Interviewer: What surface does the binder cover?

Designer: A largely hydrophobic, mostly helical patch with charged edges, on a type II toxin-antitoxin system VapC family toxin from Anaerolineae. All structures and binding outcomes here are predicted, not measured.

Interviewer: The target sequence is MKSKFDVLIDSDAFVGWLLPADAHADHATKQFLAFEQSSTAIVTTNWVIAETATVLSHRKGQDLARLFLSMMEEGKFPIIRIDERLEEEAFAVFKTQEKKGTSMTDCANVAVMQRFAISYIYSFDRFYKHQRLDFEVVSS

The starting nanobody, numbered sequentially along its chain, is EVQLVESGGGLVQTGDSLRLSCAASGSTFDSSMIAWFRQAPGKQRELVARVFYDGDTAYADFAKVRFTISRDTAKQTVYLQMSSLRPEDTAVYYCAVMSFYPDYWGQGTQVTVSS

This is the structural model for those sequences.
Amino acid sequence: MKSKFDVLIDSDAFVGWLLPADAHADHATKQFLAFEQSSTAIVTTNWVIAETATVLSHRKGQDLARLFLSMMEEGKFPIIRIDERLEEEAFAVFKTQEKKGTSMTDCANVAVMQRFAISYIYSFDRFYKHQRLDFEVVSS
Amino acid sequence: EVQLVESGGGLVQTGDSLRLSCAASGSTFDSSMIAWFRQAPGKQRELVARVFYDGDTAYADFAKVRFTISRDTAKQTVYLQMSSLRPEDTAVYYCAVMSFYPDYWGQGTQVTVSS
């Protein structure tokens, strides 16, 4: 059974897309356009959305954070909602992993990828290299 | 669908300047990122420049020196000022409303740069 979604989008990818000064801005710009051109089925989670909005507010300001939320809502961006069961699975990932400072959102991403059989994550966080090698996706 | 109308294209000579306009209709202009793309014959569309809701801009490498994107919120219009045009700039130029990818496209305006 193939997953409905190809790639899970992490918060640092959204930040790169929306914040031109971000170190990953060039990569994220090219990668999001590649996803569209190849009709890649992308998805995120409600925890990623919450983290992204907070980061954007902190790094640039409240207006950009509001814009991000509006874009998610108006664009009908696909969202997997972290429910009670997924939360429990994210906590289990967090408790089992050994790296200091891993965010709970990263652990929820792992849980979502496992539950929904999502093969790729678009992220710049080195945490995912130990879980999966791909933080980029084939653009063709 | 008929939210974006490009204008200002035409036939020009190498070294000329040209200003393209993207007129938006509808209520989403002020909160949107608007981008210019171009498509040369036989090539994929490529990003030229983006302008953000607050006036911040970003450019493709080839456009950084010769092209300027700007927005006039009062007129609901985005401009692409192109200078020092070269035959390689010959393309159909499109504006687009952007979320995480182009959501809506204009019809395009042809720019042809002769030697």

Take binder Pro102 to Asn with Asp103 to Asn, in CDR3. The proline rests on target Leu33, and the aspartate has no steady partner. Do these replacements do anything to binding?

Designer: Yes, they strengthen predicted binding, making this the running best. Asn102 only brushes target Glu36, but Asn103 hydrogen-bonds to it. Removing a negative charge near that glutamate may help, though neither replacement appears alone.

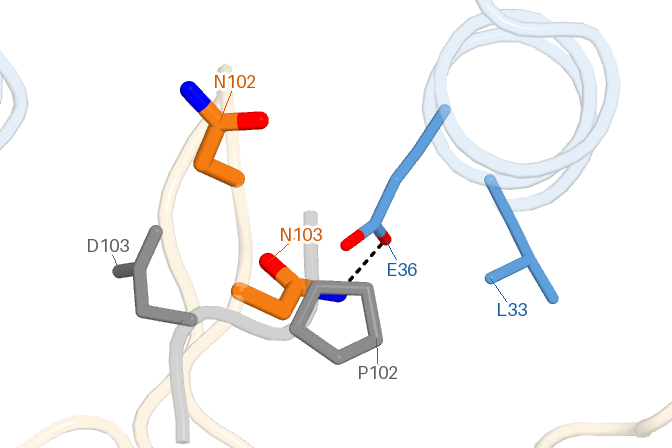
Pro102 to Asn and Asp103 to Asn near target Leu33 and Glu36, with old side chains gray, new ones orange and target residues blue. Only one of the repeated predictions is pictured each time, with dashes for its possible hydrogen bonds; the description keeps to bonds found in a majority of the models.

Interviewer: Ser31, in CDR1, grazes target Leu67. Is Ser31 to Arg likely to make the binder stickier?

Designer: No, likely unchanged, so serine stays. Arginine also just grazes the leucine, apparently gaining no partner for its charge.

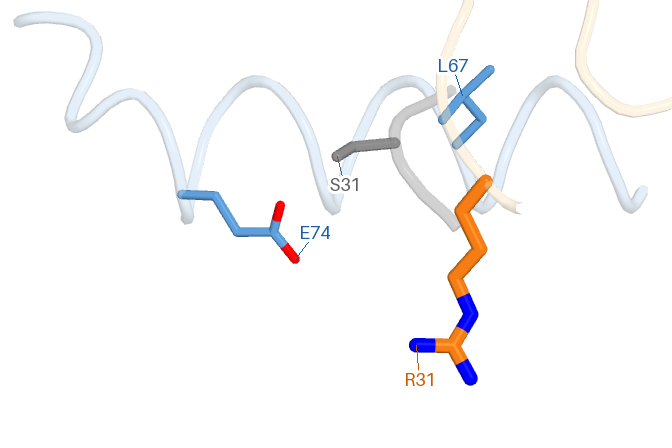
Ser31 to Arg near target Leu67 and Glu74.

Interviewer: In CDR2, Arg50 hydrogen-bonds to target Trp17's backbone, and Asp54 lightly touches target Lys60. How does Arg50 to Ser with Asp54 to Val stack up?

Designer: Far behind the running best, in the prediction. Ser50 makes no steady contact, while Val54 lies against target Asp63. Both the lost hydrogen bond and the lost charge near the lysine could contribute.

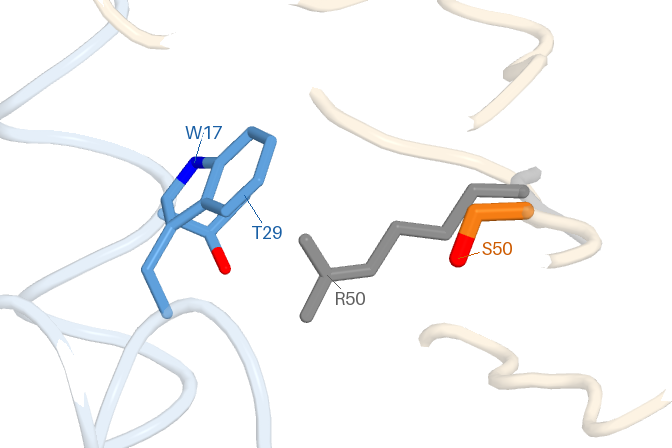
Arg50 to Ser near target Trp17 and Thr29.

Interviewer: CDR3's Ser99 skims target Trp17 and Met71. Is the interaction likely to be reinforced by Ser99 to Gly?

Designer: No, likely undermined. Glycine skims the same residues, so contacts don't explain it. Perhaps the loop becomes too flexible.

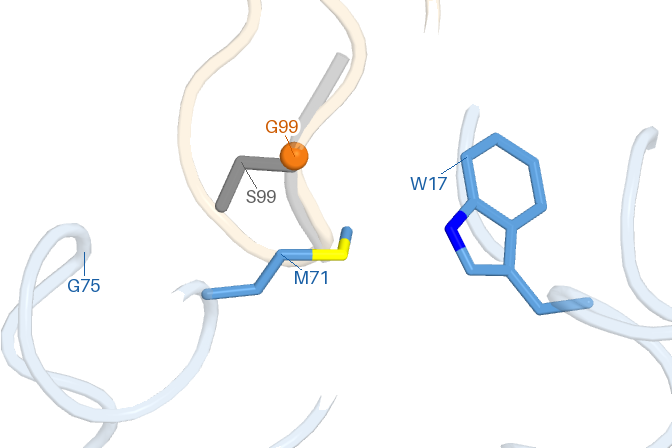
Ser99 to Gly near target Trp17, Met71 and Gly75.

Interviewer: Phe52, in CDR2, sits against target Pro20. What would you expect from Phe52 to Tyr?

Designer: Stronger binding, probably, and it becomes the running best. Tyrosine keeps Pro20 and also meets target Leu18. Its ring may settle better there, since the hydroxyl shows no hydrogen bond to the target.

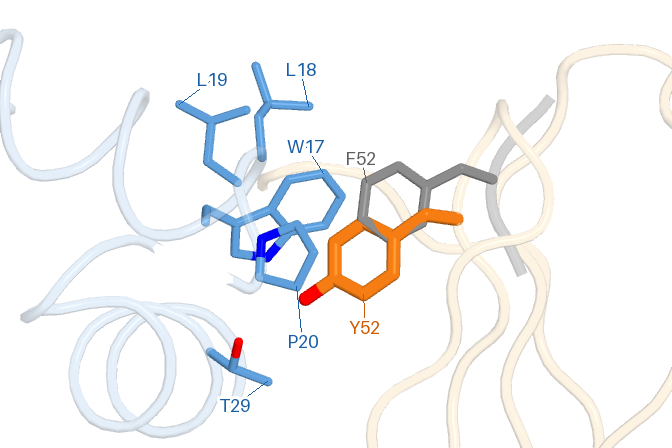
Phe52 to Tyr near target Leu18 and Pro20.

Interviewer: CDR1's Met33 contacts target Trp17 and Leu18. Does Met33 to Phe affect binding at all?

Designer: Yes, it weakens predicted binding. The ring touches only Trp17, and the binder's framework Trp105 loses its hold on target Glu36. In this setting, the rigid side chain seems to fit less well.

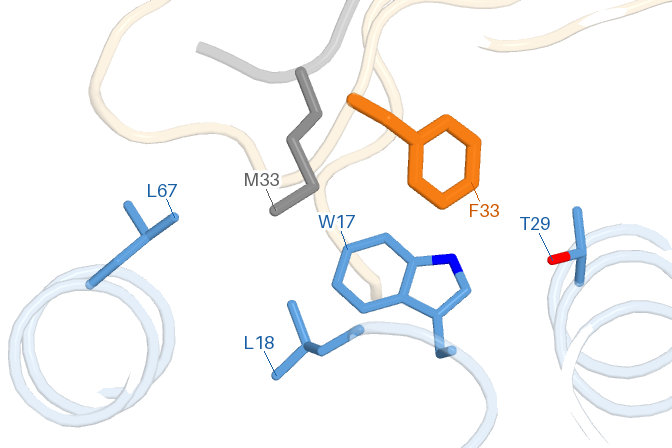
Met33 to Phe near target Trp17 and Leu18.

Interviewer: Ser99 still skims target Trp17 and Met71. With Tyr52 present, is Ser99 to Gly likely to make the binder stickier?

Designer: No, likely less sticky again. The same light contacts remain, leaving loop flexibility as a guess.

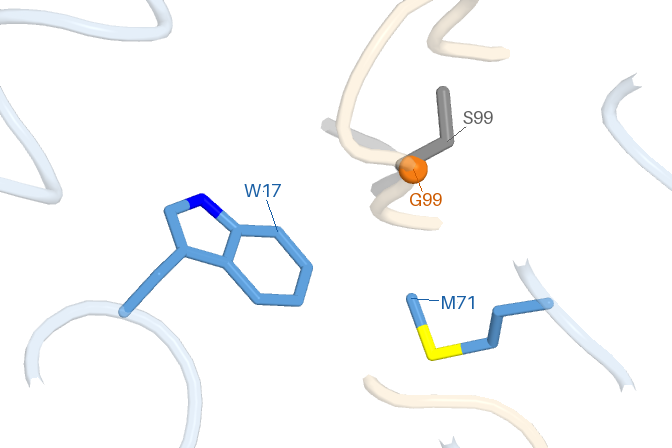
Ser99 to Gly near target Trp17 and Met71.

Interviewer: Now Ser99 to Arg with Tyr101 to Arg. Beside that lightly engaged serine, Tyr101 lies on target Ile42, Phe77 and Pro78 and hydrogen-bonds to Lys76's backbone. How does this variant compare?

Designer: It's predicted ahead, and becomes the running best. Arg101 keeps those contacts and adds a hydrogen bond to target Gly75's backbone, while Arg99 touches only lightly. Arginine's long stem and polar tip may suit this mix of hydrophobic side chains and exposed backbone, but the pair shares the credit.

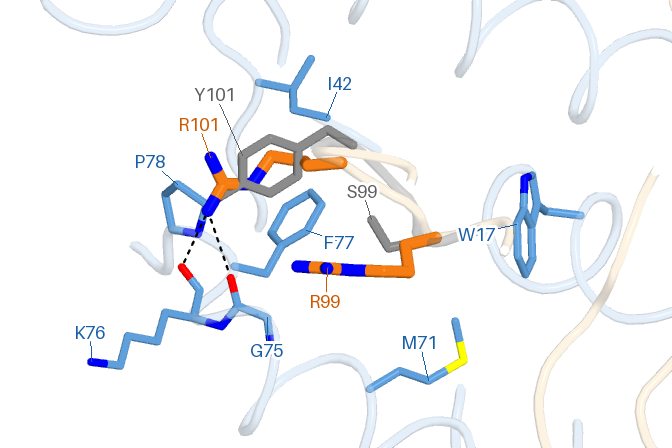
Ser99 to Arg and Tyr101 to Arg near target Ile42, Gly75, Lys76, Phe77 and Pro78.

Interviewer: Tyr52 covers target Leu18 and Pro20. Is the interaction likely to be reinforced by Tyr52 to Met?

Designer: No, likely undermined. Methionine merely brushes target Leu18, Leu64 and Leu67. The binder's Arg50 loses target Thr29, and its Asp54 loses a salt bridge to target Lys60. The ring may help position its CDR2 neighbours.

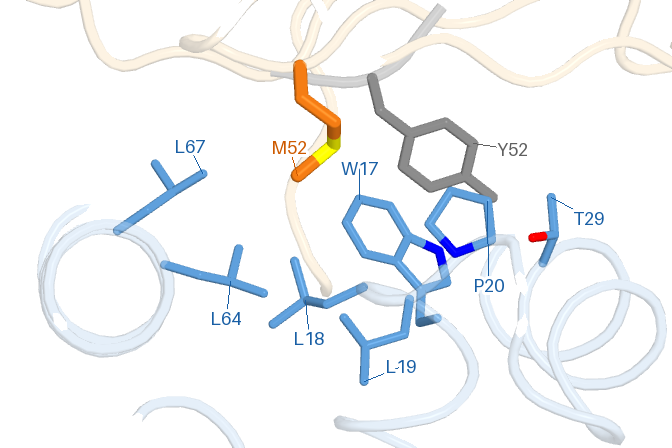
Tyr52 to Met near target Leu18, Pro20, Leu64 and Leu67.

Interviewer: What would you expect from Ser31 to Gly with Arg101 to Ile? The serine grazes target Leu67, and the arginine has the packing and hydrogen bonds you just described.

Designer: Roughly unchanged binding, so neither is kept. Gly31 still grazes Leu67. Ile101 retains target Ile42 and Phe77 but loses Pro78 and both hydrogen bonds, suggesting that hydrophobic contact does much of the work here.

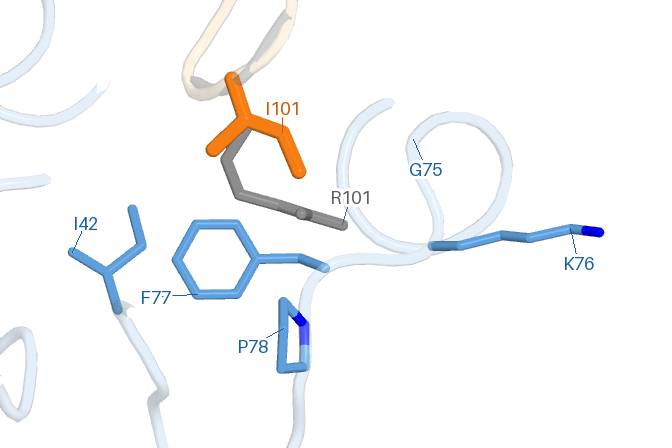
Arg101 to Ile near target Ile42, Gly75, Lys76, Phe77 and Pro78.

Interviewer: Arg50 now forms a salt bridge with target Asp26 and a hydrogen bond with Thr29. Arg99 skims target Trp17, Met71 and Gly75. Does Arg50 to His with Arg99 to Tyr do anything?

Designer: Yes, it greatly weakens predicted binding. Tyr99 settles against target Met71, Glu74 and Gly75, but His50 hardly reaches Thr29. Both variants lacking Arg50 fare very poorly, which hints that its reach and charge matter, though each has a second replacement.

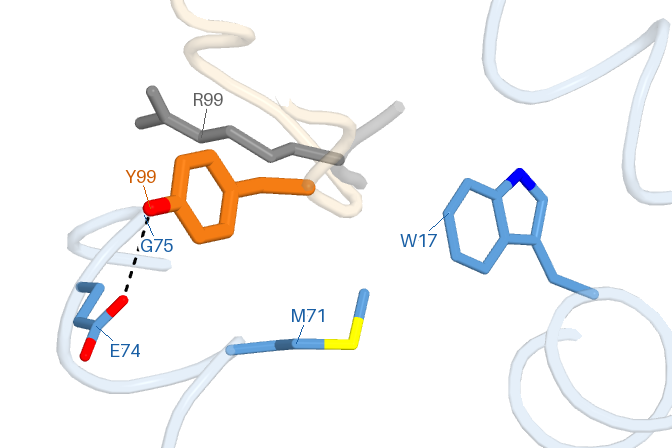
Arg99 to Tyr near target Met71, Glu74 and Gly75.

Interviewer: Back to Tyr52, on target Leu18 and Pro20. Is Tyr52 to Leu likely to make the binder stickier?

Designer: No, likely less sticky. Leucine trades both partners for target Leu64. As with methionine, hydrophobicity alone seems a poor substitute for a flat ring.

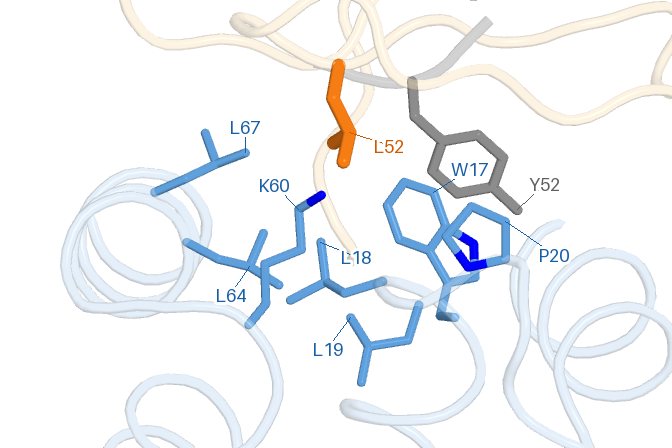
Tyr52 to Leu near target Leu18, Pro20 and Leu64.

Interviewer: Met33 touches target Trp17. CDR3's Phe100 nestles among target Phe14, Trp17, Leu18, Phe32, Phe68, Met71, Met72 and Phe77. How does Met33 to Val with Phe100 to Ile stack up?

Designer: Behind the running best, as modelled. Val33 keeps Trp17, while Ile100 loses Leu18 and Met72. Isoleucine probably underfills this aromatic pocket, although valine may share the blame.

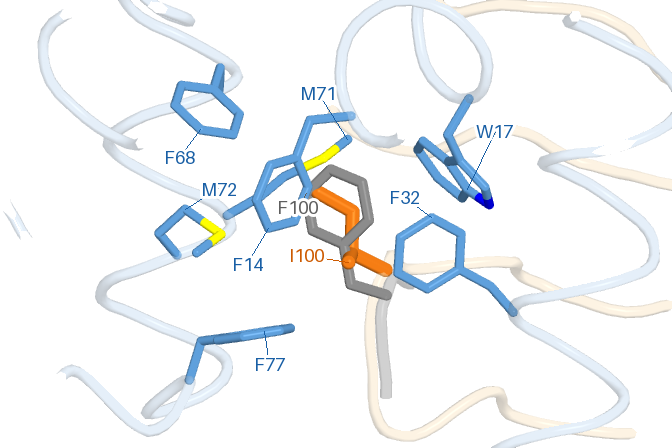
Phe100 to Ile among target Phe14, Trp17, Phe68, Met72 and Phe77.

Interviewer: Arg99 still skims the target, while Asn103 packs against target Glu36 and hydrogen-bonds through backbone and side chain. Would Arg99 to Val with Asn103 to Lys reinforce the interaction?

Designer: No, it's likely badly undermined. Val99 only brushes target Trp17 and Met71, and Lys103 keeps just the backbone bond, forming no salt bridge. A snug polar fit may matter more than opposite charge, or valine may disturb the loop.

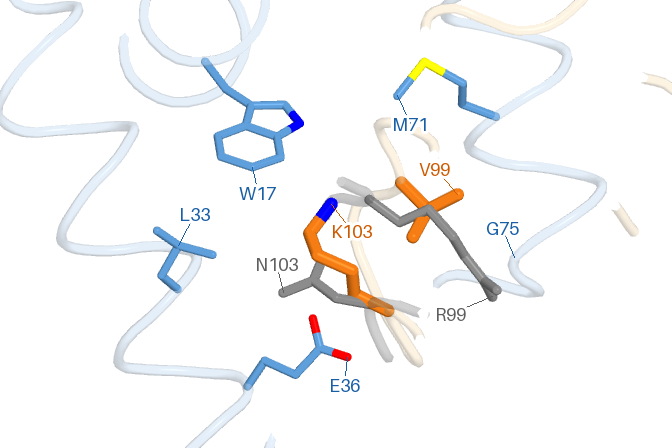
Arg99 to Val and Asn103 to Lys near target Trp17, Glu36 and Met71.

Interviewer: In the running best, Met33 contacts only target Trp17. What would you expect from Met33 to Phe now?

Designer: Stronger binding, probably, giving a new running best. The ring now spans target Trp17, Leu18, Leu67 and Met71. Since its earlier loss, the binder has gained only Arg99 and Arg101, so the altered CDR3 may let it seat differently.

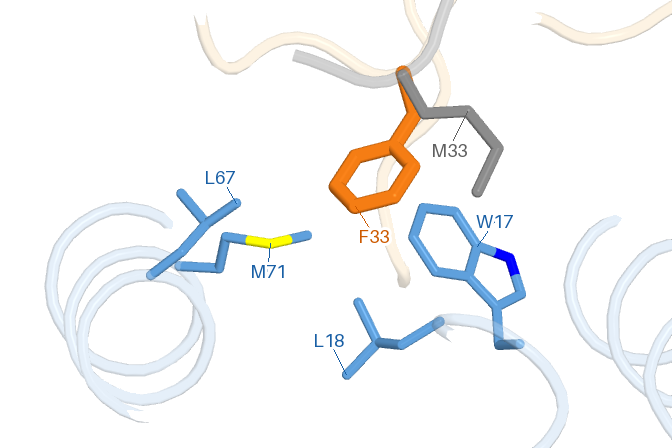
Met33 to Phe near target Trp17, Leu18, Leu67 and Met71.

Interviewer: CDR1's Asp30 has no steady target contact. Does Asp30 to Gly do anything?

Designer: Not really, it's predicted to be neutral, and aspartate stays. Glycine finds no partner either.

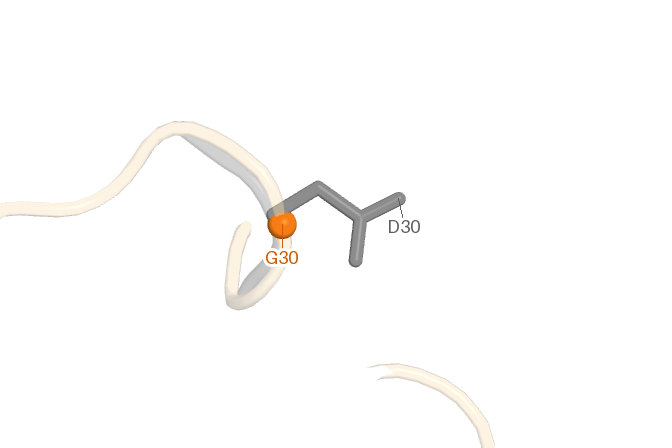
Asp30 to Gly, with no target residue close enough to draw.

Interviewer: Arg101 still holds the target's Ile42 and its stretch from Gly75 to Pro78, and Asn103 holds target Glu36. Is Arg101 to Pro with Asn103 to Thr likely to make the binder stickier?

Designer: No, likely much less sticky. Pro101 contacts only Gly75 and Phe77, without hydrogen bonds. Thr103 keeps its bonds to Glu36 but loses the packing. Binder Phe100 also loses target Leu18 and Phe68, so proline may distort the loop, though threonine's part can't be separated.

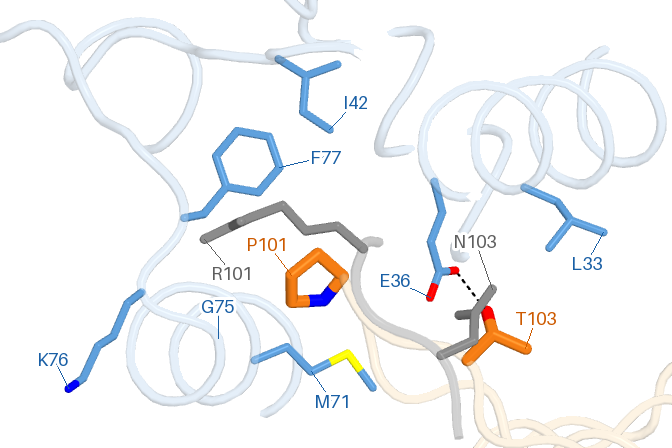
Arg101 to Pro and Asn103 to Thr near target Glu36, Ile42, Gly75 and Phe77.

Interviewer: Met98, in CDR3, leans on target Trp17. How does Met98 to Leu compare?

Designer: Roughly level in the prediction, so methionine stays. Leucine makes the same contact, and either hydrophobic side chain seems adequate.

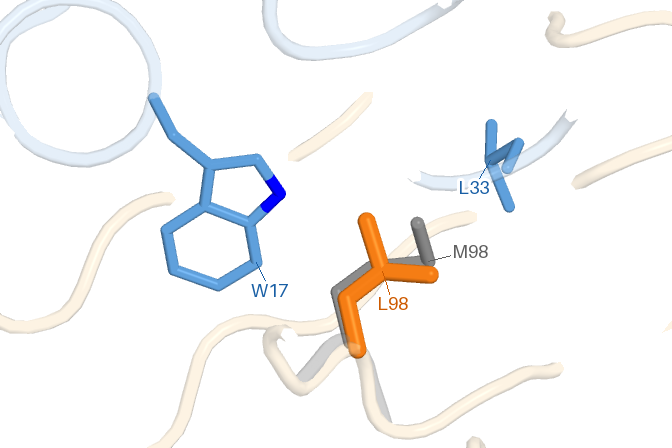
Met98 to Leu near target Trp17 and Leu33.

Interviewer: Which design is best overall?

Designer: The one combining Phe33, Tyr52, Arg99, Arg101, Asn102 and Asn103. It's predicted to bind far better than the start, with a confidently modelled interface.

Its sequence is EVQLVESGGGLVQTGDSLRLSCAASGSTFDSSFIAWFRQAPGKQRELVARVYYDGDTAYADFAKVRFTISRDTAKQTVYLQMSSLRPEDTAVYYCAVMRFRNNYWGQGTQVTVSS

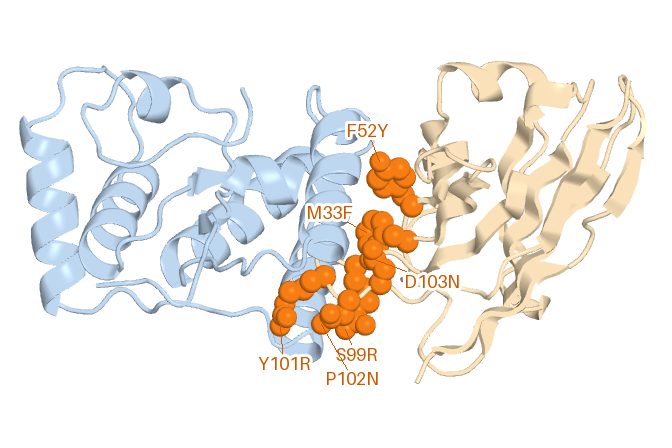
The final complex, with the target pale blue, the binder pale orange and side chains that differ from the start as orange spheres.

Interviewer: What does this target want from a binder?

Designer: The predictions favor aromatic rings at the centre: binder Phe100 in the hydrophobic pocket, Tyr52 over target Leu18 and Pro20, and Phe33 by target Trp17 when Arg99 and Arg101 accompany it. Position 101 seems to need a side chain that reaches target Ile42 and Phe77.

Around these, they favor polar partners: binder Arg50 by target Trp17 and Thr29, Asn103 at target Glu36, and Asp54 and Asp56 facing target Lys60. Binder positions 30, 31 and 98 tolerate the replacements tried.

They argue against glycine at 99 and non-aromatic residues at 52. Less certainly, since these come in pairs, they disfavor shortening Arg50, shrinking Phe100, putting proline at 101 or replacing Asn103.